The surface of CutA that this nanobody covers has two parts: a helical face where acidic side chains lie beside hydrophobic ones, and a neighbouring stretch of strands and loops with several aromatic rings. CutA is known as a divalent-cation tolerance protein. The effects described here, structures and outcomes alike, come from a structure prediction model, and real binding may differ.

Target: MTDNASDKKIVFTTSGTKEEAEDIAWALVERKLAACVNIVALTSIFRWKNEIESSPEFLLIIKTTAAAFERVRDAIKELNSYEMPECIQLPIEAGSEVYLKWIAESVE

Starting nanobody: EVQLVESGGGLVQPGGSLRLSCAASGFTGSNQLIAWFRQAPGKEREGVSGIFTYFGSTYYADSVKGRFTISSDNAKNTVYLQMNSLRPEDTAVYYCARIARSFGSPLDQKYVDYWGKGTLVTVSS

Structure prediction before any mutation:
Amino acid sequence: MTDNASDKKIVFTTSGTKEEAEDIAWALVERKLAACVNIVALTSIFRWKNEIESSPEFLLIIKTTAAAFERVRDAIKELNSYEMPECIQLPIEAGSEVYLKWIAESVE
Amino acid sequence: EVQLVESGGGLVQPGGSLRLSCAASGFTGSNQLIAWFRQAPGKEREGVSGIFTYFGSTYYADSVKGRFTISSDNAKNTVYLQMNSLRPEDTAVYYCARIARSFGSPLDQKYVDYWGKGTLVTVSS
Repeated sequence: MTDNASDKKIVFTTSGTKEEAEDIAWALVERKLAACVNIVALTSIFRWKNEIESSPEFLLIIKTTAAAFERVRDAIKELNSYEMPECIQLPIEAGSEVYLKWIAESVE
Repeated sequence: EVQLVESGGGLVQPGGSLRLSCAASGFTGSNQLIAWFRQAPGKEREGVSGIFTYFGSTYYADSVKGRFTISSDNAKNTVYLQMNSLRPEDTAVYYCARIARSFGSPLDQKYVDYWGKGTLVTVSS
């Protein structure tokens, strides 16, 4: 496992309730699939069955590694109650060395 | 193929109890939002109770709190609704449903993507 910024990733998923968001976040950290999960309340605007909807949701910002991504994706598919949960990966271009190392040490 | 099959409906006296079952199959994830809705004659369909099957969080309409209990047996892929202290106003067709998105209101039928056929509950003296 390499400890540079390109090996660490941010993954986004969303949940409609704070309870589910927290449950998913706890599971990801407990399974060592994420070092940290931030949960942010937000408003989503999207198309649903040809109508534009506006609804409150919760964004999970998941700090993990490239090596763990497929397991994170599979866990989100398993645990997120949405039929088609958001699961997108973003690169981390740079970060503090200590923080990036901590991510690597926290994820298996 | 996703299937939701209800059972356990019937005729019961006021104050009695019934247990509804929803056999849920064909889902790919472990955590599903499964809910019971009911429709009384001449009324709109309304949410009764819901459960996140993996994590176990539960939700109840105010009209049934304290009398109904929702639960899940994941080994059997079945969600149960235990209905105690039944009243004539609980008479309705009860539908099991999967809610595809739970936007702040986990009992909102707008986002139901699968419905069962329903099971009739009649509470009469």

Numbering runs sequentially along each chain. Swaps are always in the binder, and the partners they touch belong to the target. At the start, CDR1 and CDR2 lie mainly against the helices, while CDR3 reaches the target's F46, W48 and Y82. Each mutant is built on and compared with the working design, the best so far.

The first mutant is G29->R + F55->L. G29 in CDR1 grazes the target's K77 and E78, and F55 in CDR2 rests on D23, I24 and L79. Computed binding goes down sharply. The model cannot place the nanobody with confidence, so there are no new contacts to interpret.

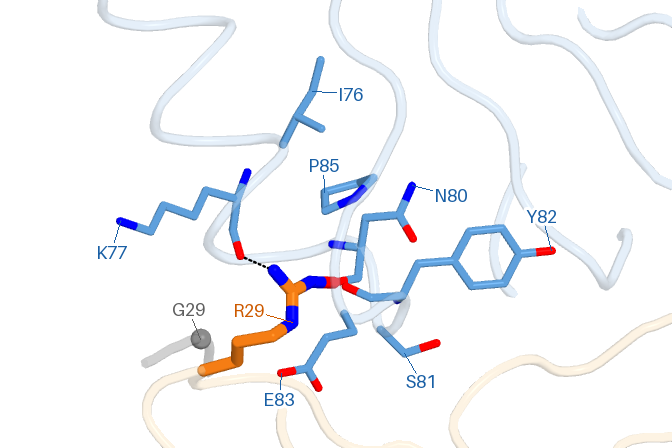
G29->R near the target's K77, Y82 and E83, with the old side chain gray, the new one orange and target residues blue. Only one of the repeated predictions is pictured each time, with dashes for its possible hydrogen bonds; some don't hold up in repeat predictions, and the text doesn't count them.

F55->L on its own replaces the ring lying on that helical patch. This ranks far lower, again without a reliable pose, so it could account for the previous result. Leucine is hydrophobic too, which suggests that the patch needs the size or flat shape of phenylalanine.

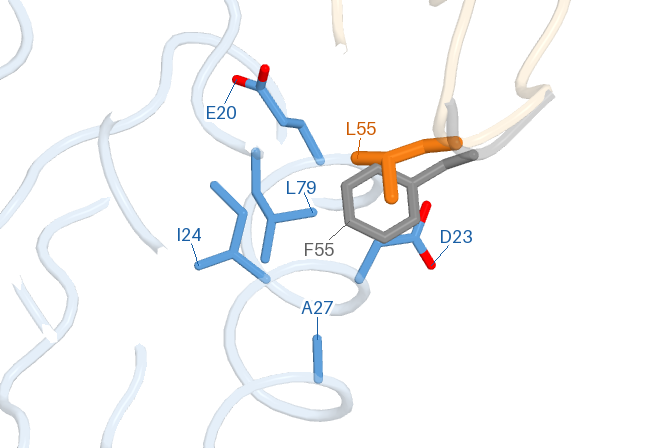
F55->L beside the target's D23, I24 and L79.

In S30->R + F103->D, the CDR1 serine shares a backbone hydrogen bond with the target's E78, and the CDR3 phenylalanine lies against F46, S55 and E57. The pair is predicted to be helpful and enters the working design. R30 keeps the backbone bond and adds packing and a salt bridge with E78, despite the target's R31 nearby. D103 makes little contact, but the binder's R101 and Y111 now reach F46, perhaps using the vacated room. This mutant cannot apportion the credit.

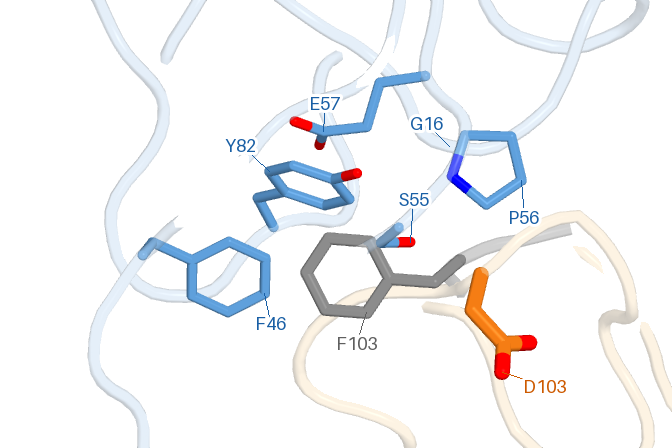
F103->D among the target's F46, S55, P56 and E57.

R98->K + R101->A alters two CDR3 arginines. R98 forms a salt bridge with the target's E83, while R101 lies along F46, W48 and Y82 and pairs with E57. The mutant ranks worse. K98 bonds to the backbone of S81 instead, and A101 merely brushes Y82. Losing two charge pairs and the aromatic packing probably explains the drop.

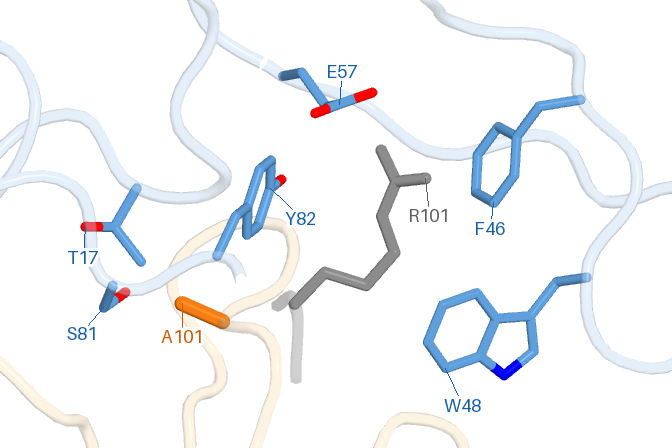
R101->A facing the target's F46, W48, E57 and Y82.

A100->K + Y111->R changes both CDR3 residues to cations. A100 touches the target's W48 and bonds backbone to backbone with E83, and Y111 covers F46 and W48. Computed binding falls steeply. K100 and R111 gain salt bridges to E83 and E53, but the tyrosine's packing disappears, as do A100's backbone bond, the binder's G104 bond to G16 and its K110 bridge to E53. The new charge pairs apparently cannot repay a disturbed loop.

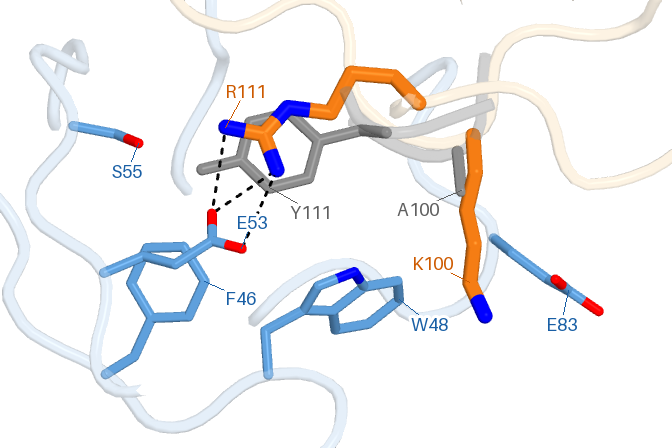
A100->K + Y111->R with the target's F46, W48, E53 and E83.

G29->Q + G104->D replaces two glycines, one skimming the target's K77 and E78, the other bonded through its backbone to G16. This is predicted to be harmful. Q29 finds the backbone of Y82, and D104 leans on P56, giving up the G16 bond to the binder's S102. The binder's Y59 also loses its hydrogen bond to E19. Either glycine may permit a backbone shape that larger residues disfavor.

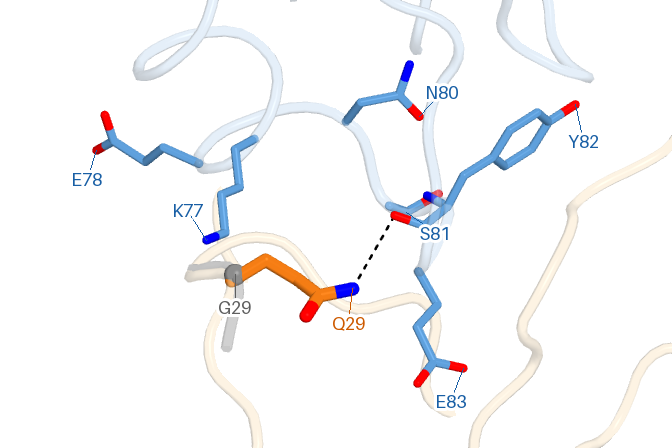
G29->Q near the target's K77, E78 and Y82.

In S57->A + S102->D, the CDR2 serine hydrogen-bonds to the target's E19, and the CDR3 serine lightly touches G16, T17, S55 and Y82. The result ranks lower. A57 has no lasting partner, while D102 settles against G16. The cost may lie in the lost bond or in bringing a carboxylate to an acidic surface.

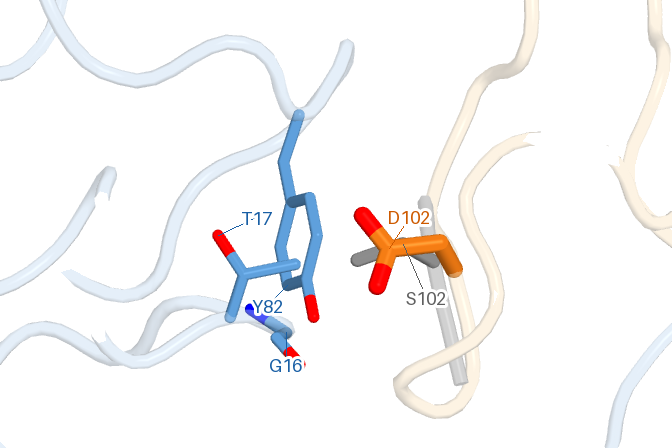
S102->D beside the target's G16, T17 and Y82.

Y54->N + D103->T changes a CDR2 tyrosine that rests on the target's L79 and hydrogen-bonds to R31, along with the aspartate loosely near G16, S55 and P56. The mutant ranks much worse. N54 hardly reaches L79, and although T103 meets S55 and E57, the binder's G104 lets go of G16. The missing ring is a plausible cause.

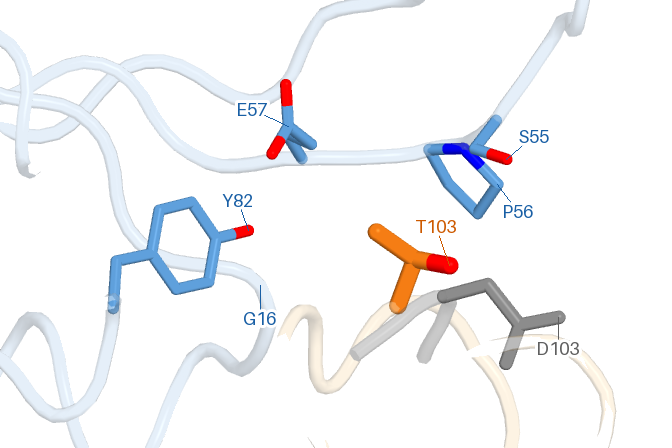
D103->T near the target's S55, P56 and E57.

Y54->A tests that tyrosine alone, removing the side chain that meets the target's L79 and R31. Computed binding goes down a long way. Alanine holds no steady contact, supporting the inference that this position needs a large side chain to cover L79.

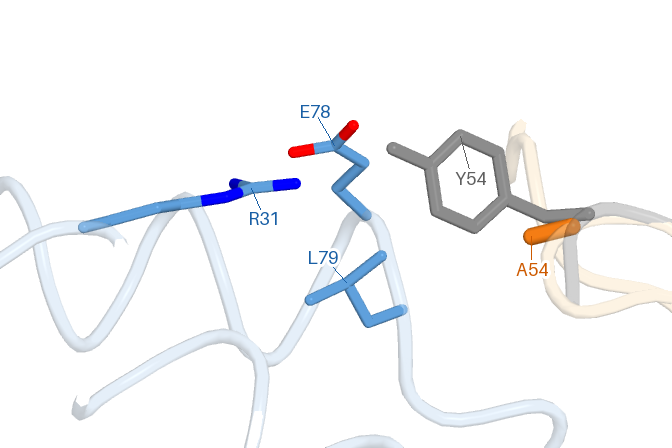
Y54->A opposite the target's R31, E78 and L79.

Y111->N puts a small amide in place of the ring on the target's F46 and W48. It is predicted to be harmful. N111 only grazes W48, and the binder's D103 gains a hydrogen bond to S55 while G104 loses its bond to G16. As with arginine here, losing the ring accompanies a change elsewhere in CDR3, so it may steady the loop.

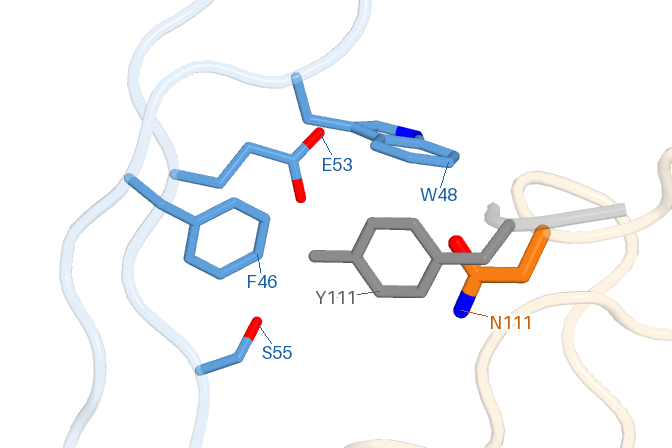
Y111->N by the target's F46 and W48.

S57->R lengthens the residue that hydrogen-bonds to the target's E19. The mutant ranks about level, and the working design keeps serine. Arginine lies along E19 and D23 and forms a salt bridge with D23, perhaps just offsetting the lost bond.

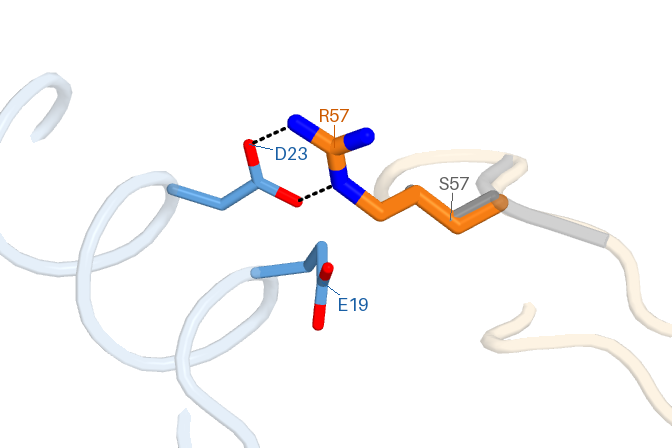
S57->R beside the target's E19 and D23.

P106->V changes a CDR3 proline with no consistent target contact. Computed binding goes up, and valine is carried forward. It only brushes the target's T17, and the binder's R98 loses its salt bridge to E83, so the contacts do not explain the gain. Removing proline's constraint may let the loop sit better.

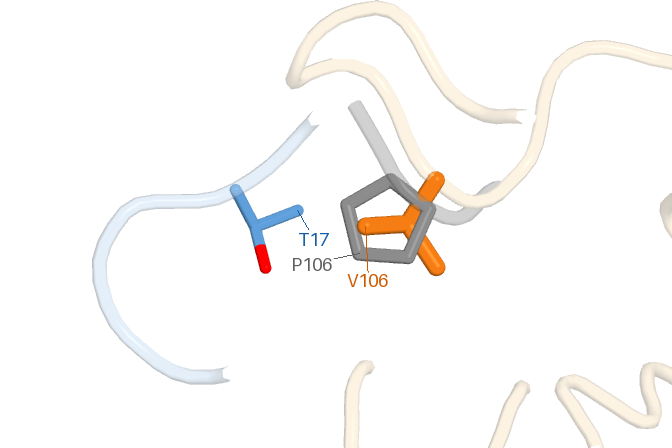
P106->V near the target's T17.

S57->R + D113->S follows. The serine now only skims the target's E19 and D23, and D113 in CDR3 sits at the edge of E83. The pair ranks higher, and both swaps are kept. R57 again bridges to D23, and S113 hydrogen-bonds to E83. The binder's A100 also packs against E83, and R98 bonds to the backbone of S81. Since R57 was neutral earlier, relief of acid-to-acid repulsion is a likely contributor, though D113->S is not tested alone.

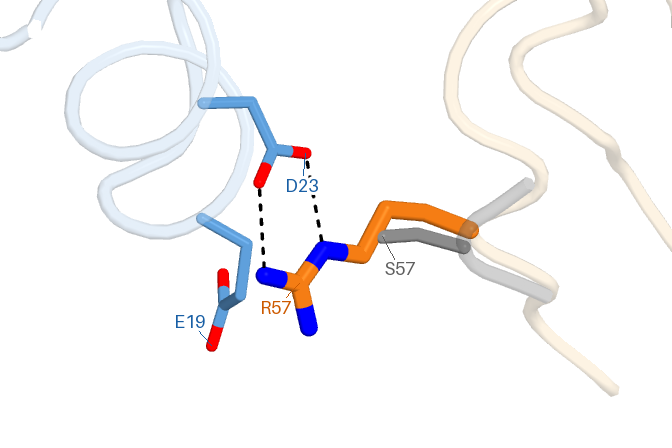
S57->R with the target's E19 and D23.

D103->F restores the starting residue where aspartate lightly touches the target's G16, S55 and P56. The reversal ranks worse. Phenylalanine regains F46, S55 and E57, and the binder's Y111 bonds to E53, so the added contacts do not account for the decline. Aspartate is preferred in this setting, possibly because it suits the loop's own shape.

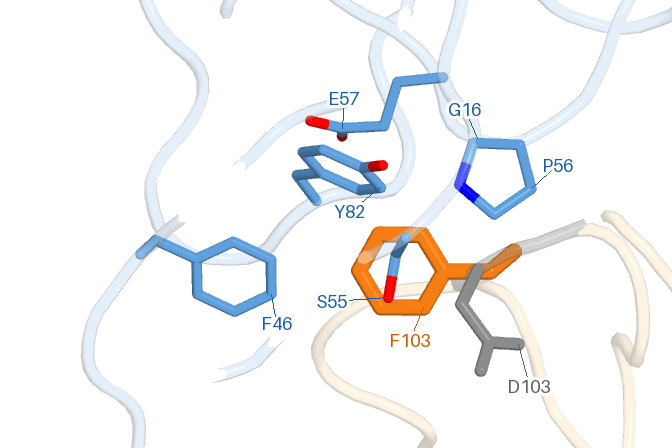
D103->F among the target's F46, S55 and E57.

F55->L + S102->F changes the ring on the target's D23, I24 and L79, and a serine whose backbone now bonds to Y82. The combination is predicted to be very harmful. F102 keeps that bond and packs against G16, T17 and Y82, but L55 misses I24. The binder's Y54 gains contact with E78, while its R30 and N31 lose hydrogen bonds to E78 and E20. Leucine's earlier showing makes it the likelier cause.

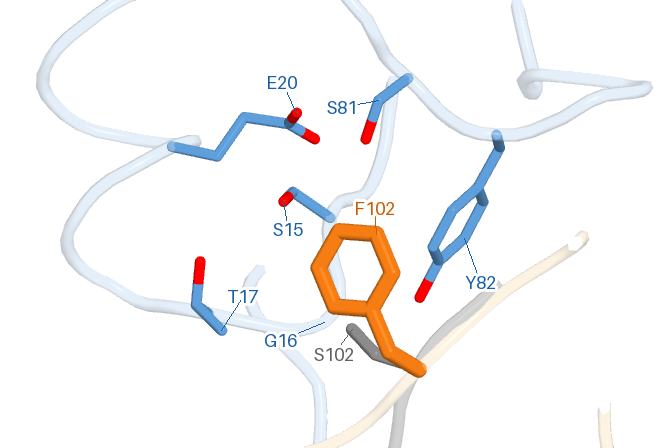
S102->F beside the target's G16, T17 and Y82.

In T28->R + K110->R, the CDR1 threonine just reaches the target's K77, and the CDR3 lysine pairs with E53 and bonds through its backbone to W48. The swaps are predicted to be harmless, but bring no clear gain and are not kept. R110 preserves both bonds, R28 packs against the like-charged K77, and the binder's S113 loses its bond to E83. Small gains and losses may cancel.

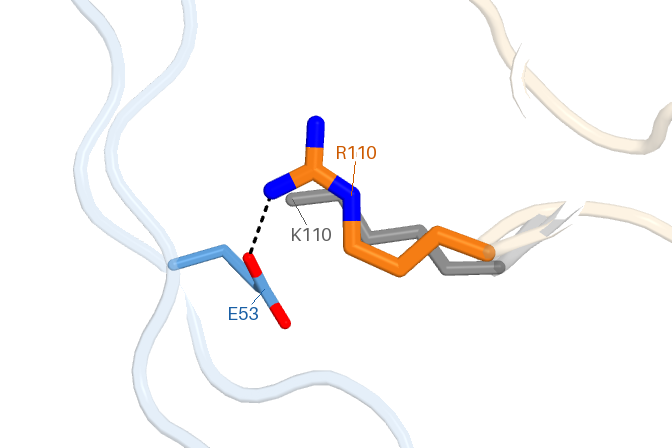
K110->R facing the target's E53.

F55->Q + R101->T replaces the ring on the target's D23, I24 and L79, and the arginine spanning F46, W48, Y82 and E57. It ranks far lower. No dependable pose emerges, probably because both parts of the interface lose a large contact at once.

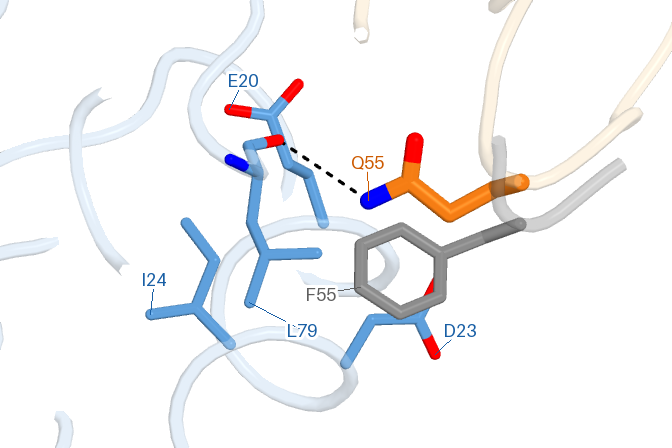
F55->Q near the target's D23, I24 and L79.

The best design overall carries S30->R + S57->R + F103->D + P106->V + D113->S. It ranks far better than the start, with a confidently predicted interface.

Final nanobody: EVQLVESGGGLVQPGGSLRLSCAASGFTGRNQLIAWFRQAPGKEREGVSGIFTYFGRTYYADSVKGRFTISSDNAKNTVYLQMNSLRPEDTAVYYCARIARSDGSVLDQKYVSYWGKGTLVTVSS

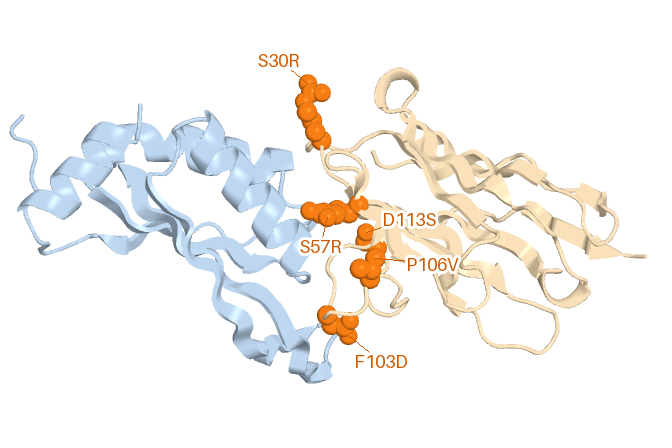
The final complex, with the target pale blue, the binder pale orange and side chains that differ from the start as orange spheres.

The predictions favor a binder that covers the target's I24 and L79 with aromatic rings at positions 54 and 55, and its F46 and W48 with tyrosine at 111. They appear to favor arginine at 101, long enough to lie across the aromatic cluster and reach E57. Around these anchors, the preferred design has cations at 30, 57 and 110 facing the target's E78, D23 and E53, and a neutral hydrogen-bonding residue at 113 beside E83. It retains N31 against the helices and small residues at 100, 102 and 104, whose backbones bond to the target. Aspartate at 103 and valine at 106 are favored despite little contact. The predictions argue against shrinking the aromatic anchors, even to leucine at 55, and against adding salt bridges or bulk at the expense of existing packing and backbone bonds.